# Mutating a minibinder against a HicB family antitoxin

The target was a type II toxin-antitoxin system HicB family antitoxin from a Chloroflexota bacterium.

Target sequence: MLTVAEYLELPYHRVIQPDESGLWSAHVLELDGVFSEGESAEEAAHNLNVAMGLWIEHELALDHSIPEPWNAGDRSGDLRVRMPRSLHSRAATRARIEGVSLNYLVVTALAEYMERPAAAREA

Starting binder: RRRPRAFAYGAYRSLLESGASEEEAARVFAELFLKANNPKSPDDIAEGVRRMRRLAKRYPGFDVDRFEEDLEEYAEELAAQ

Backbone model:
């Protein structure tokens, strides 16, 4: 079982950004309801760690589990994907025509998608 | 000069999901706010409530009026010091 200090060292996704009030706001993607403000990015980050520590301490005292960071750095790179049979067949055929593995085709398509801005993807 | 700007709101929701009353969950969140921010005056508390009200627009479902009510007792205690 990790201590509060050990949890704070995990690579949580801390989002720190200017807000409409002219201050900096911060929150943690993995930890819903932990947030802070500051007059600078540094201050917001400091206050975020204070909020995180108190939240984690509270949850551990209640014997609750703490969500771990997404992509905690131990992903193997191995992935299984279930897809519609027709898409699978078309992708396999396309890969054969192009002279590449199906795996290479999938990785390339995903890499191209990851280069798109998140806002554009909503459109 | 540090203003109250750290919020562990997740504890409030976690308590509600665990079956605690709204009153108990709100009280615990107010206690965590006091721990995180160590306000020194009623004005510090009022600023924290104002900041939380702004932030709560991003986190629907939070009862900011209850949060303010729970902190009124502590603000009175600070004013008495």
């Amino acid at each position: 079982m990790l201590t509060v200090a050990e949890y704070l060292e995990l690579p949580y996704h801390r989002v720190i950004q200017p807000d409409e009030s002219g201050l900096w706001s911060a929150h943690v993607l993995e930890l819903d309801g932990v947030f802070s403000e500051g007059e600078s990015a540094e201050e917001a980050a400091h206050n975020l760690n204070v909020a995180m520590g108190l939240w984690i301490e509270h949850e551990l005292a209640l014997d609750h589990s703490i969500p771990e960071p997404w992509n905690a750095g131990d992903r193997s790179g191995d992935l299984r994907v279930r897809m519609p049979r027709s898409l699978h067949s078309r992708a396999a055929t396309r890969a054969r025509i192009e002279g590449v593995s199906l795996n290479y085709l999938v990785v390339t398509a995903l890499a191209e998608y990851m280069e798109r801005p998140a806002a554009a993807r909503e459109a | 000069r540090r203003r109250p700007r750290a919020f562990a709101y997740g504890a409030y929701r976690s308590l509600l999901e665990s079956g605690a009353s709204e009153e108990e969950a709100a009280r615990v969140f107010a206690e965590l706010f006091l721990k995180a921010n160590n306000p020194k005056s009623p004005d510090d508390i009022a600023e924290g409530v104002r900041r939380m009200r702004r932030l709560a627009k991003r986190y629907p479902g939070f009862d900011v009026d209850r949060f303010e009510e729970d902190l009124e007792e502590y603000a009175e205690e600070l004013a008495a010091q």

All structures and binding effects described here were computed, and none was measured.

## Round 1: A36V

A36V was predicted to weaken binding severely. The binder's Ala36, in helix 2, only grazed the target's Val50 and Leu54, and with valine the complex could not be modelled reliably. There may be no room here for a branched side chain.

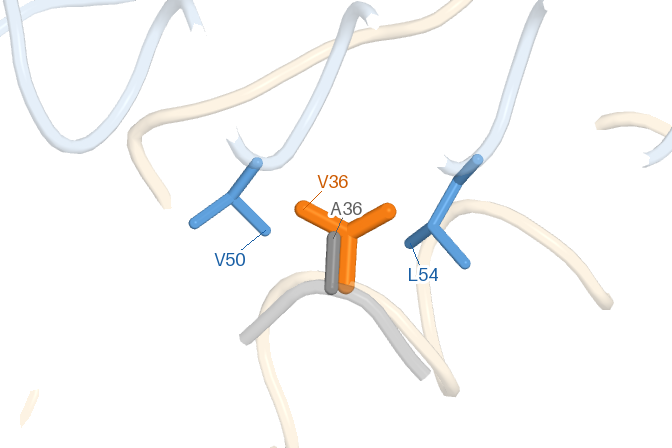
A36V beside target Val50 and Leu54, with the old side chain gray, the new one orange and target residues blue. Dashes in these pictures mark polar contacts in a single prediction; the discussion ignores those that don't recur across predictions.

## Round 2: R1K

R1K was predicted to be tolerated, with binding essentially unchanged. Neither side chain at the binder's N-terminus made a lasting contact with the target. The starting design remained the parent.

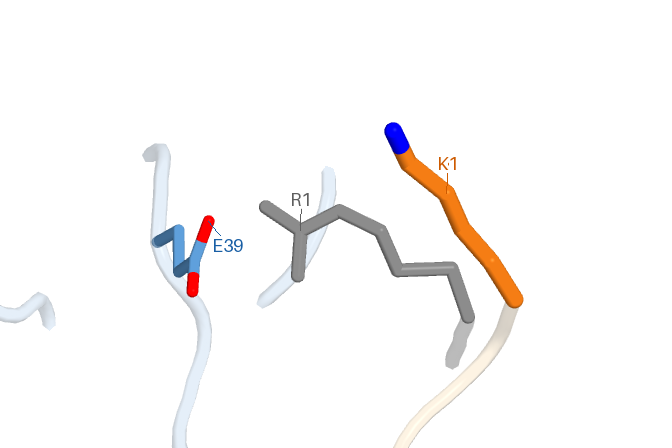
R1K, shown with target Glu39.

## Round 3: A36P/R51Q/L55I

Computed binding went down sharply with A36P/R51Q/L55I, and no dependable binding mode emerged. In the parent's helix 3, Arg51 formed a salt bridge with target Glu37 and Leu55 rested against target Phe35. Glutamine removed that charge and proline could have disrupted helix 2, but their effects could not be separated.

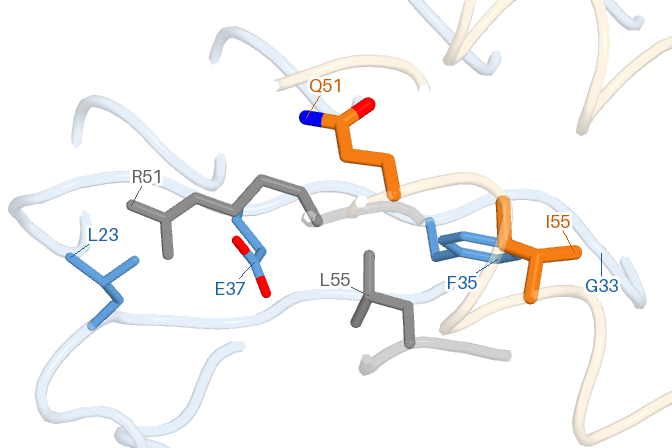
R51Q and L55I superimposed on the parent's pose, with target Leu23, Gly33, Phe35 and Glu37.

## Round 4: Y9F/K35R/N38D

Y9F/K35R/N38D was predicted to strengthen binding, and this design became the parent. In binder helix 1, Phe9 kept tyrosine's backbone hydrogen bond to target Gly33 and its packing against Gly33 and Phe35. In helix 2, Arg35 lay against target Leu54 as lysine had, and added a salt bridge to target Glu57. Binder loop residue 38 stayed out of the interface, while binder Tyr59 lost contact with target Phe35.

The new salt bridge is a plausible source of the gain, since arginine reaches slightly farther than lysine, but none of these mutations was tested alone.

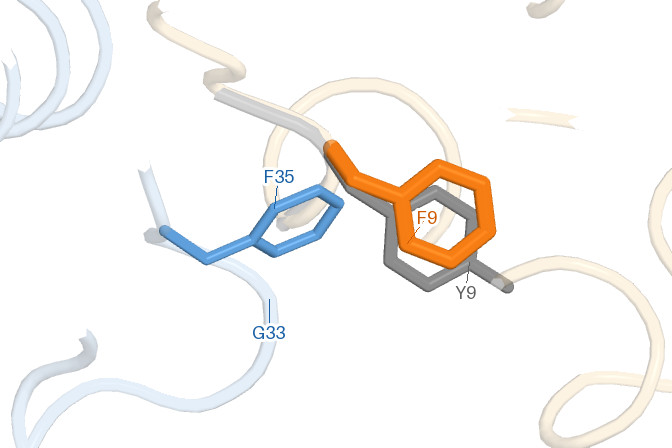
Y9F with target Gly33 and Phe35.

## Round 5: R35W

R35W was predicted to be highly damaging, leaving the binder without a convincing placement. Arginine had offered an aliphatic stem to target Leu54 and a positive tip to Glu57, a combination that a bulky, neutral indole presumably could not replace.

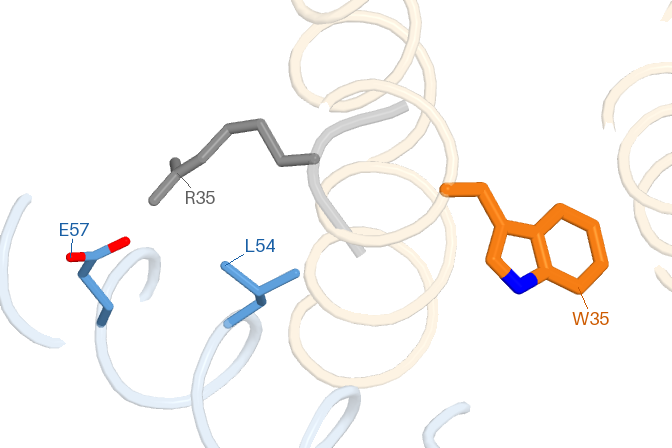
R35W overlaid on the parent's pose, with target Leu54 and Glu57.

## Round 6: A11E

With A11E, computed binding went down. Ala11 in binder helix 1 sat against target His58. Glutamate kept that packing and gained hydrogen bonds to the target's Trp55 and His58, but also pressed against its Glu59. Repulsion between the carboxylates probably outweighed the added bonds.

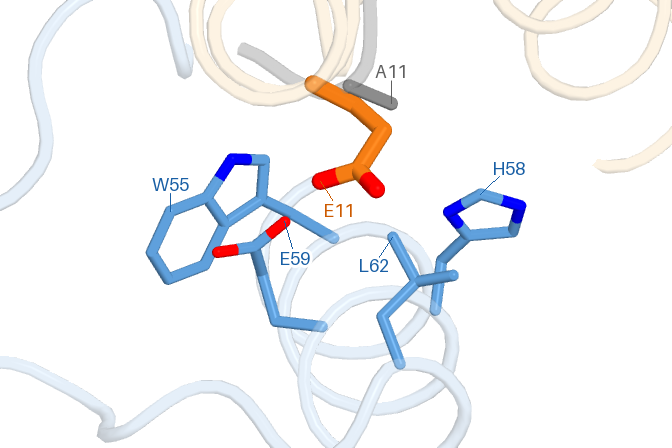
A11E among target Trp55, His58, Glu59 and Leu62.

## Round 7: F7M/R35L/D70E

F7M/R35L/D70E was predicted to weaken binding greatly and gave no trustworthy complex. Phe7, in the binder's strand, had paired with target Phe35 through the backbone and packed against it, whereas Asp70 in helix 4 had no stable target contact. Losing the aromatic ring or the binder's Arg35 bridge to target Glu57 could each have mattered.

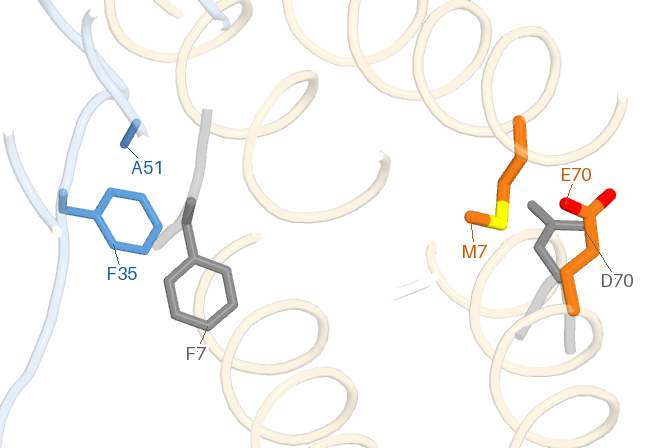
F7M and D70E placed on the parent's pose, with target Phe35 and Ala51.

## Round 8: A6V/R13Y/L15F

Computed binding fell steeply with A6V/R13Y/L15F, and the binder's position became uncertain. Its Ala6 had touched target Asn47 and Val50, its Arg13 had paired with target Asp32, and its Leu15 had leaned on target His58. Crowding and loss of charge are both possible causes.

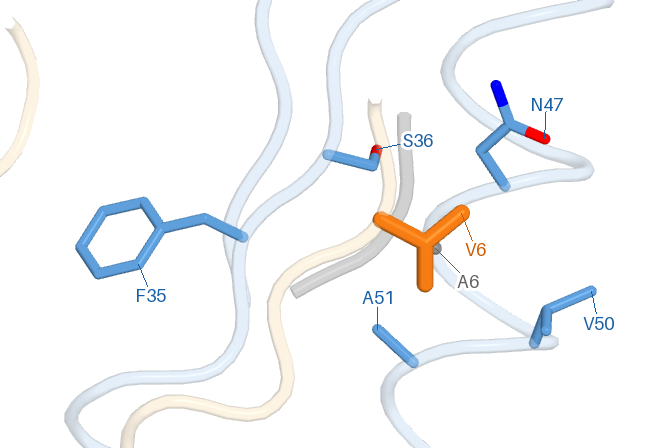
A6V with target Phe35, Ser36, Asn47, Val50 and Ala51.

## Round 9: P4H/S14N/L15S

P4H/S14N/L15S was predicted to be very damaging. In binder helix 1, Ser14 had hydrogen-bonded to target Glu59 and His64, but asparagine engaged only Glu59. Ser15 replaced leucine's packing against target His58 with a hydrogen bond, and the binder's loop residue His4 merely brushed target His46, Asn47 and Val50. The loss may reflect a poorer fit along helix 1.

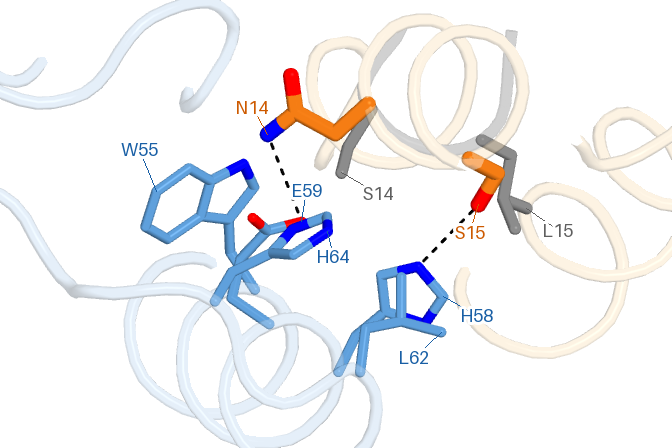
S14N and L15S with target Trp55, His58, Glu59, Leu62 and His64.

## Round 10: A6I/R35A/R51V

A6I/R35A/R51V sent computed binding far down. Binder Ile6 added target Ala51 to alanine's contacts, and binder Arg54 and Tyr59 regained packing against the target. However, Ala35 lost the target's Leu54 and Glu57, and Val51 scarcely reached its Glu37. Extra packing apparently could not make up for the missing salt bridges.

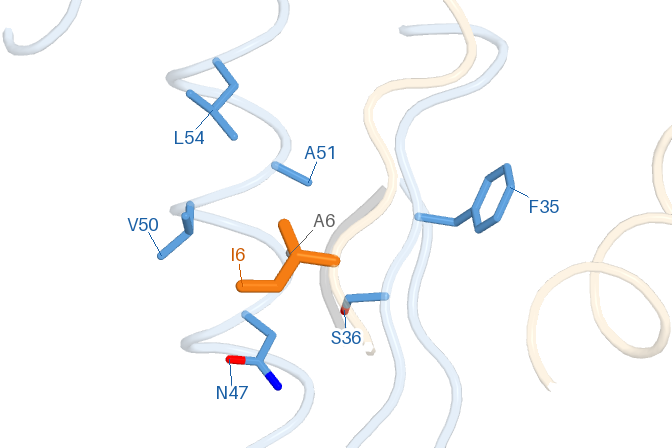
A6I with nearby target residues, including Asn47, Val50 and Ala51.

## Round 11: S14K

S14K was predicted to weaken binding. Lysine formed a salt bridge with target Glu59, but serine's hydrogen bonds to Glu59 and His64 disappeared, as did the bond from binder Ser18 to His64. Like asparagine, it left target His64 behind, suggesting that a small hydroxyl suits this spot.

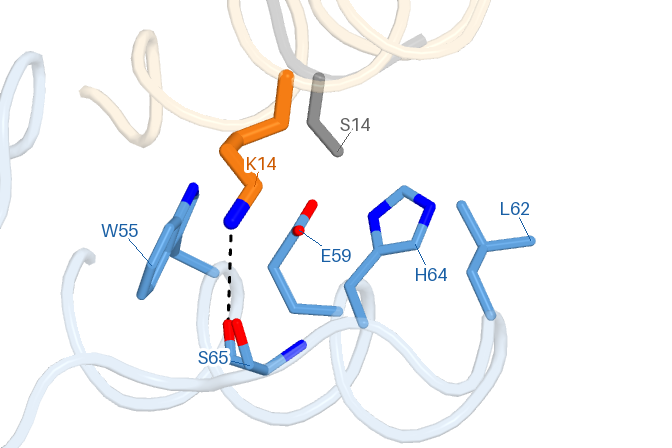
S14K with target Trp55, Glu59, Leu62, His64 and Ser65.

## Round 12: R35L

On its own, R35L was predicted to be severely damaging, with no reliable docking. This mutation could therefore have been enough to explain round 7. Hydrophobicity beside target Leu54 seemed insufficient without a positive charge near Glu57.

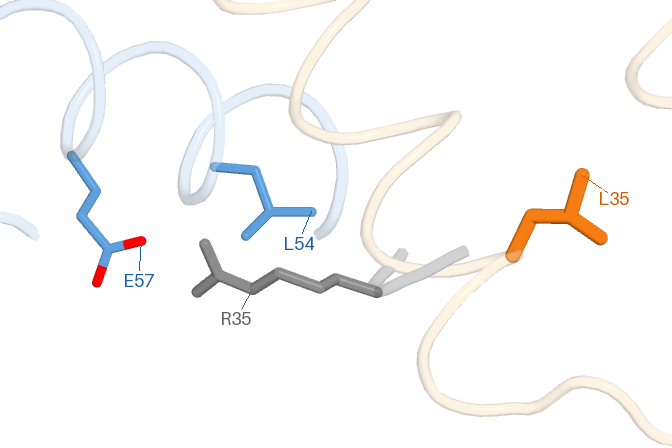
R35L superimposed on the parent's pose, with target Leu54 and Glu57.

## Round 13: R2L/R13Y/R51M

Computed binding went down with R2L/R13Y/R51M. Binder Tyr13 lost the salt bridge to target Asp32, and Met51 still touched target Glu37 but could not pair with its charge. Leu2 gave up only a marginal contact with target Glu43. Removing positive charge opposite these acidic residues was the likely cost.

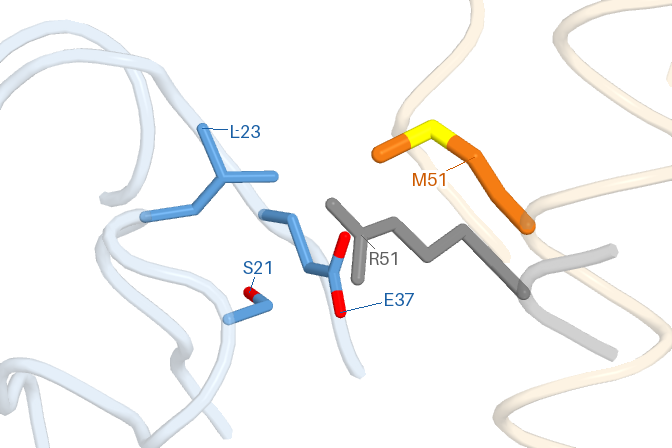
R51M with target Ser21, Leu23 and Glu37.

## Round 14: R1E/R5N/R13A

R1E/R5N/R13A was predicted to weaken binding markedly. In the binder's strand, Asn5 kept the backbone bond and packing with target Glu37 and reached target Asn47, but lost arginine's salt bridge to Glu37. Ala13 lost the bridge to target Asp32, and residue 1 remained free. The shift toward negative charge may have hurt, though no single mutation could be blamed.

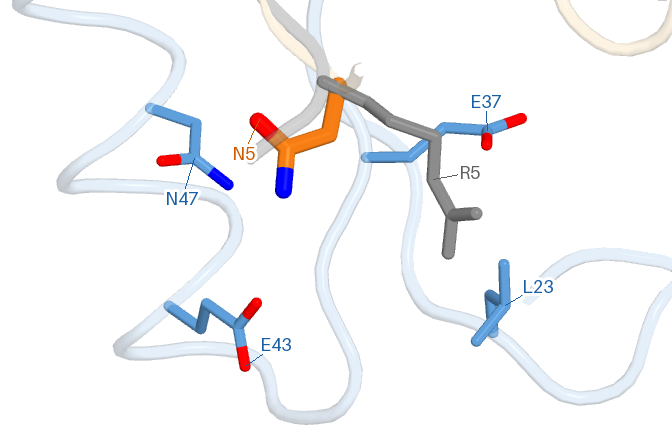
R5N with target Leu23, Glu37, Glu43 and Asn47.

## Round 15: F9N/L15M/R35A

F9N/L15M/R35A was predicted to be strongly damaging, and the model settled on no credible complex. The replaced binder residues had met target Gly33 and Phe35 (Phe9), His58 (Leu15), and Leu54 and Glu57 (Arg35). Earlier rounds made the loss of Arg35 a suspect, without clearing the other mutations.

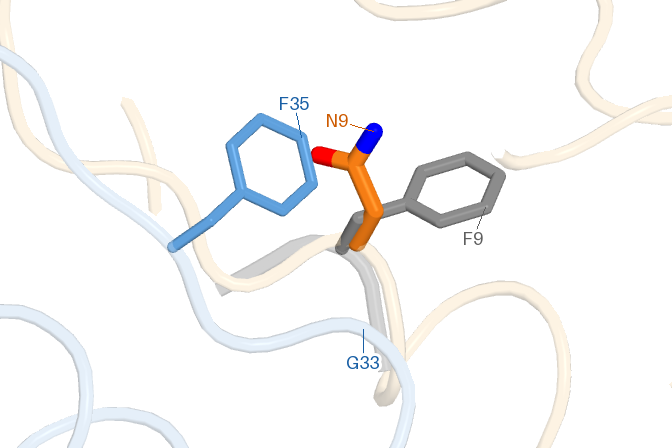
F9N with target Gly33 and Phe35.

## Round 16: R5H

Computed binding dropped sharply with R5H. Histidine preserved the backbone bond to target Glu37 but lost the packing and salt bridge there, while binder Tyr59 gained contacts with target Asp32 and Gly33. Histidine may have offered too little in exchange, though these contacts do not establish the cause.

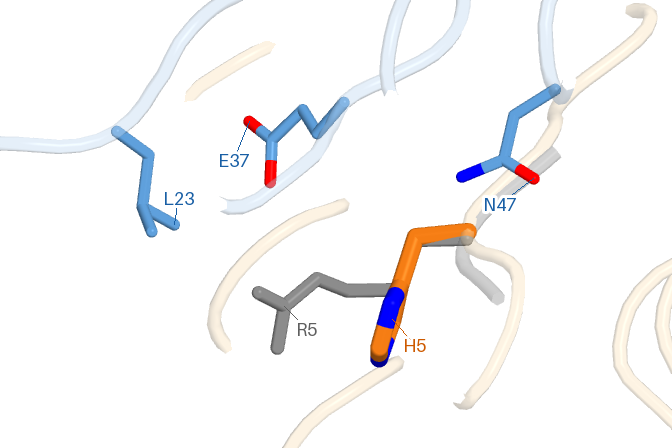
R5H with target Leu23, Glu37 and Asn47.

## Round 17: R35D

R35D was predicted to weaken binding drastically. The short aspartate hardly reached target Leu54 and carried the same charge as target Glu57. Together with tryptophan and leucine, it pointed to a need for a long, positive side chain here.

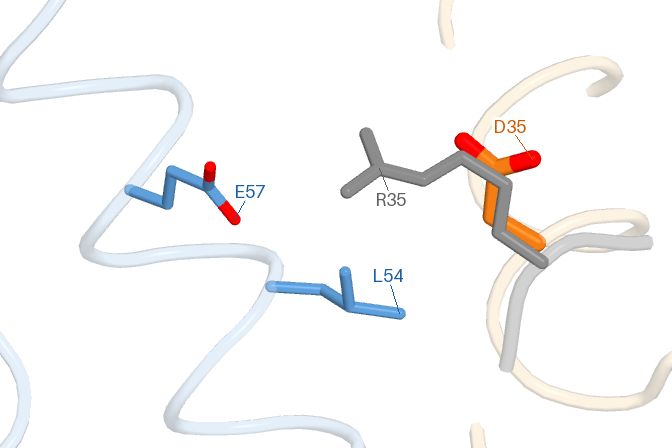
R35D with target Leu54 and Glu57.

## Round 18: F9L

F9L lowered computed binding. Leucine retained the backbone bond and packing with target Gly33 but lost target Phe35, which binder Tyr59 now touched. An aromatic ring may fill this site better.

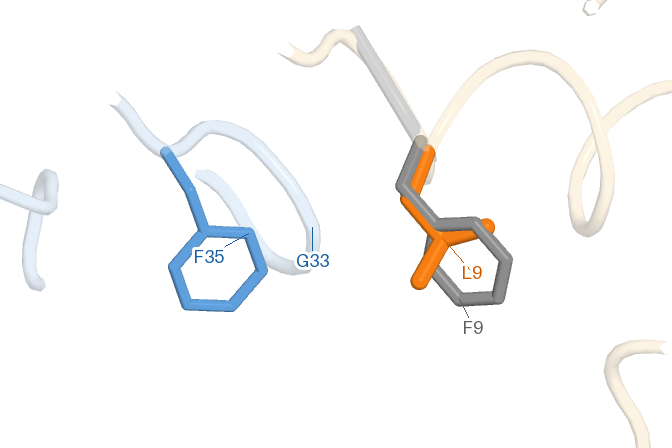
F9L with target Gly33 and Phe35.

## Round 19: R5Y

R5Y was predicted to be advantageous and was kept. Tyrosine gave up arginine's packing and salt bridge with target Glu37, but held the backbone pairing and added another hydrogen bond to Glu37 involving the backbone. Binder Pro4 now lay against target Glu37 and Gly38, binder Ala6 moved from target Asn47 and Val50 to Ser36, and binder Phe9 lost target Phe35.

The salt bridge from position 5 was thus dispensable, and its loss alone cannot explain R5H. A closer fit along the target's strand may account for tyrosine's gain.

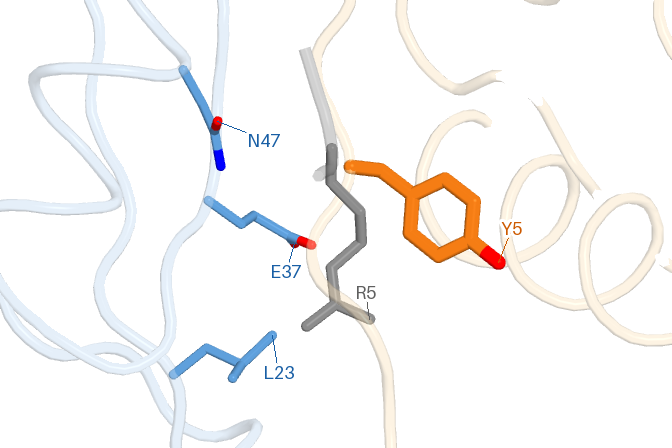
R5Y with target Leu23, Glu37 and Asn47.

## The resulting design

The best design was R5Y/Y9F/K35R/N38D, predicted to bind far more strongly than the starting binder, with a confidently modelled interface.

Final binder: RRRPYAFAFGAYRSLLESGASEEEAARVFAELFLRANDPKSPDDIAEGVRRMRRLAKRYPGFDVDRFEEDLEEYAEELAAQ

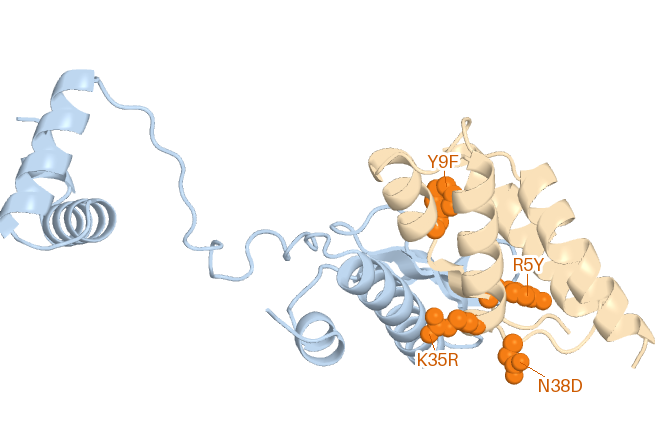
The final complex, with the target pale blue, the binder pale orange and side chains that differ from the start as orange spheres.

## What this target wants from a binder

The predictions favored backbone pairing from binder positions 5 and 7 to target Glu37 and Phe35, continued by positions 9 and 10 to Gly33. Tyrosine did best at position 5, and phenylalanine outperformed leucine at 9. Along binder helix 1, they favored a small, neutral Ala11 against target His58 and a Ser14 bonding to both Glu59 and His64. Hydrophobic Leu15 covered target His58 and Leu62, though it was never varied alone.

The clearest preference was for a long, positive side chain at binder position 35, where arginine spanned target Leu54 and Glu57. Binder Arg13 and Arg51, opposite target Asp32 and Glu37, also appeared worth keeping, on evidence from combined mutations only.

The predictions argued against neutral or acidic replacements at binder position 35, glutamate at 11, lysine at 14, histidine at 5 and valine at 36. An added hydrogen bond or salt bridge did not help when it came with like charges close together or displaced existing bonds.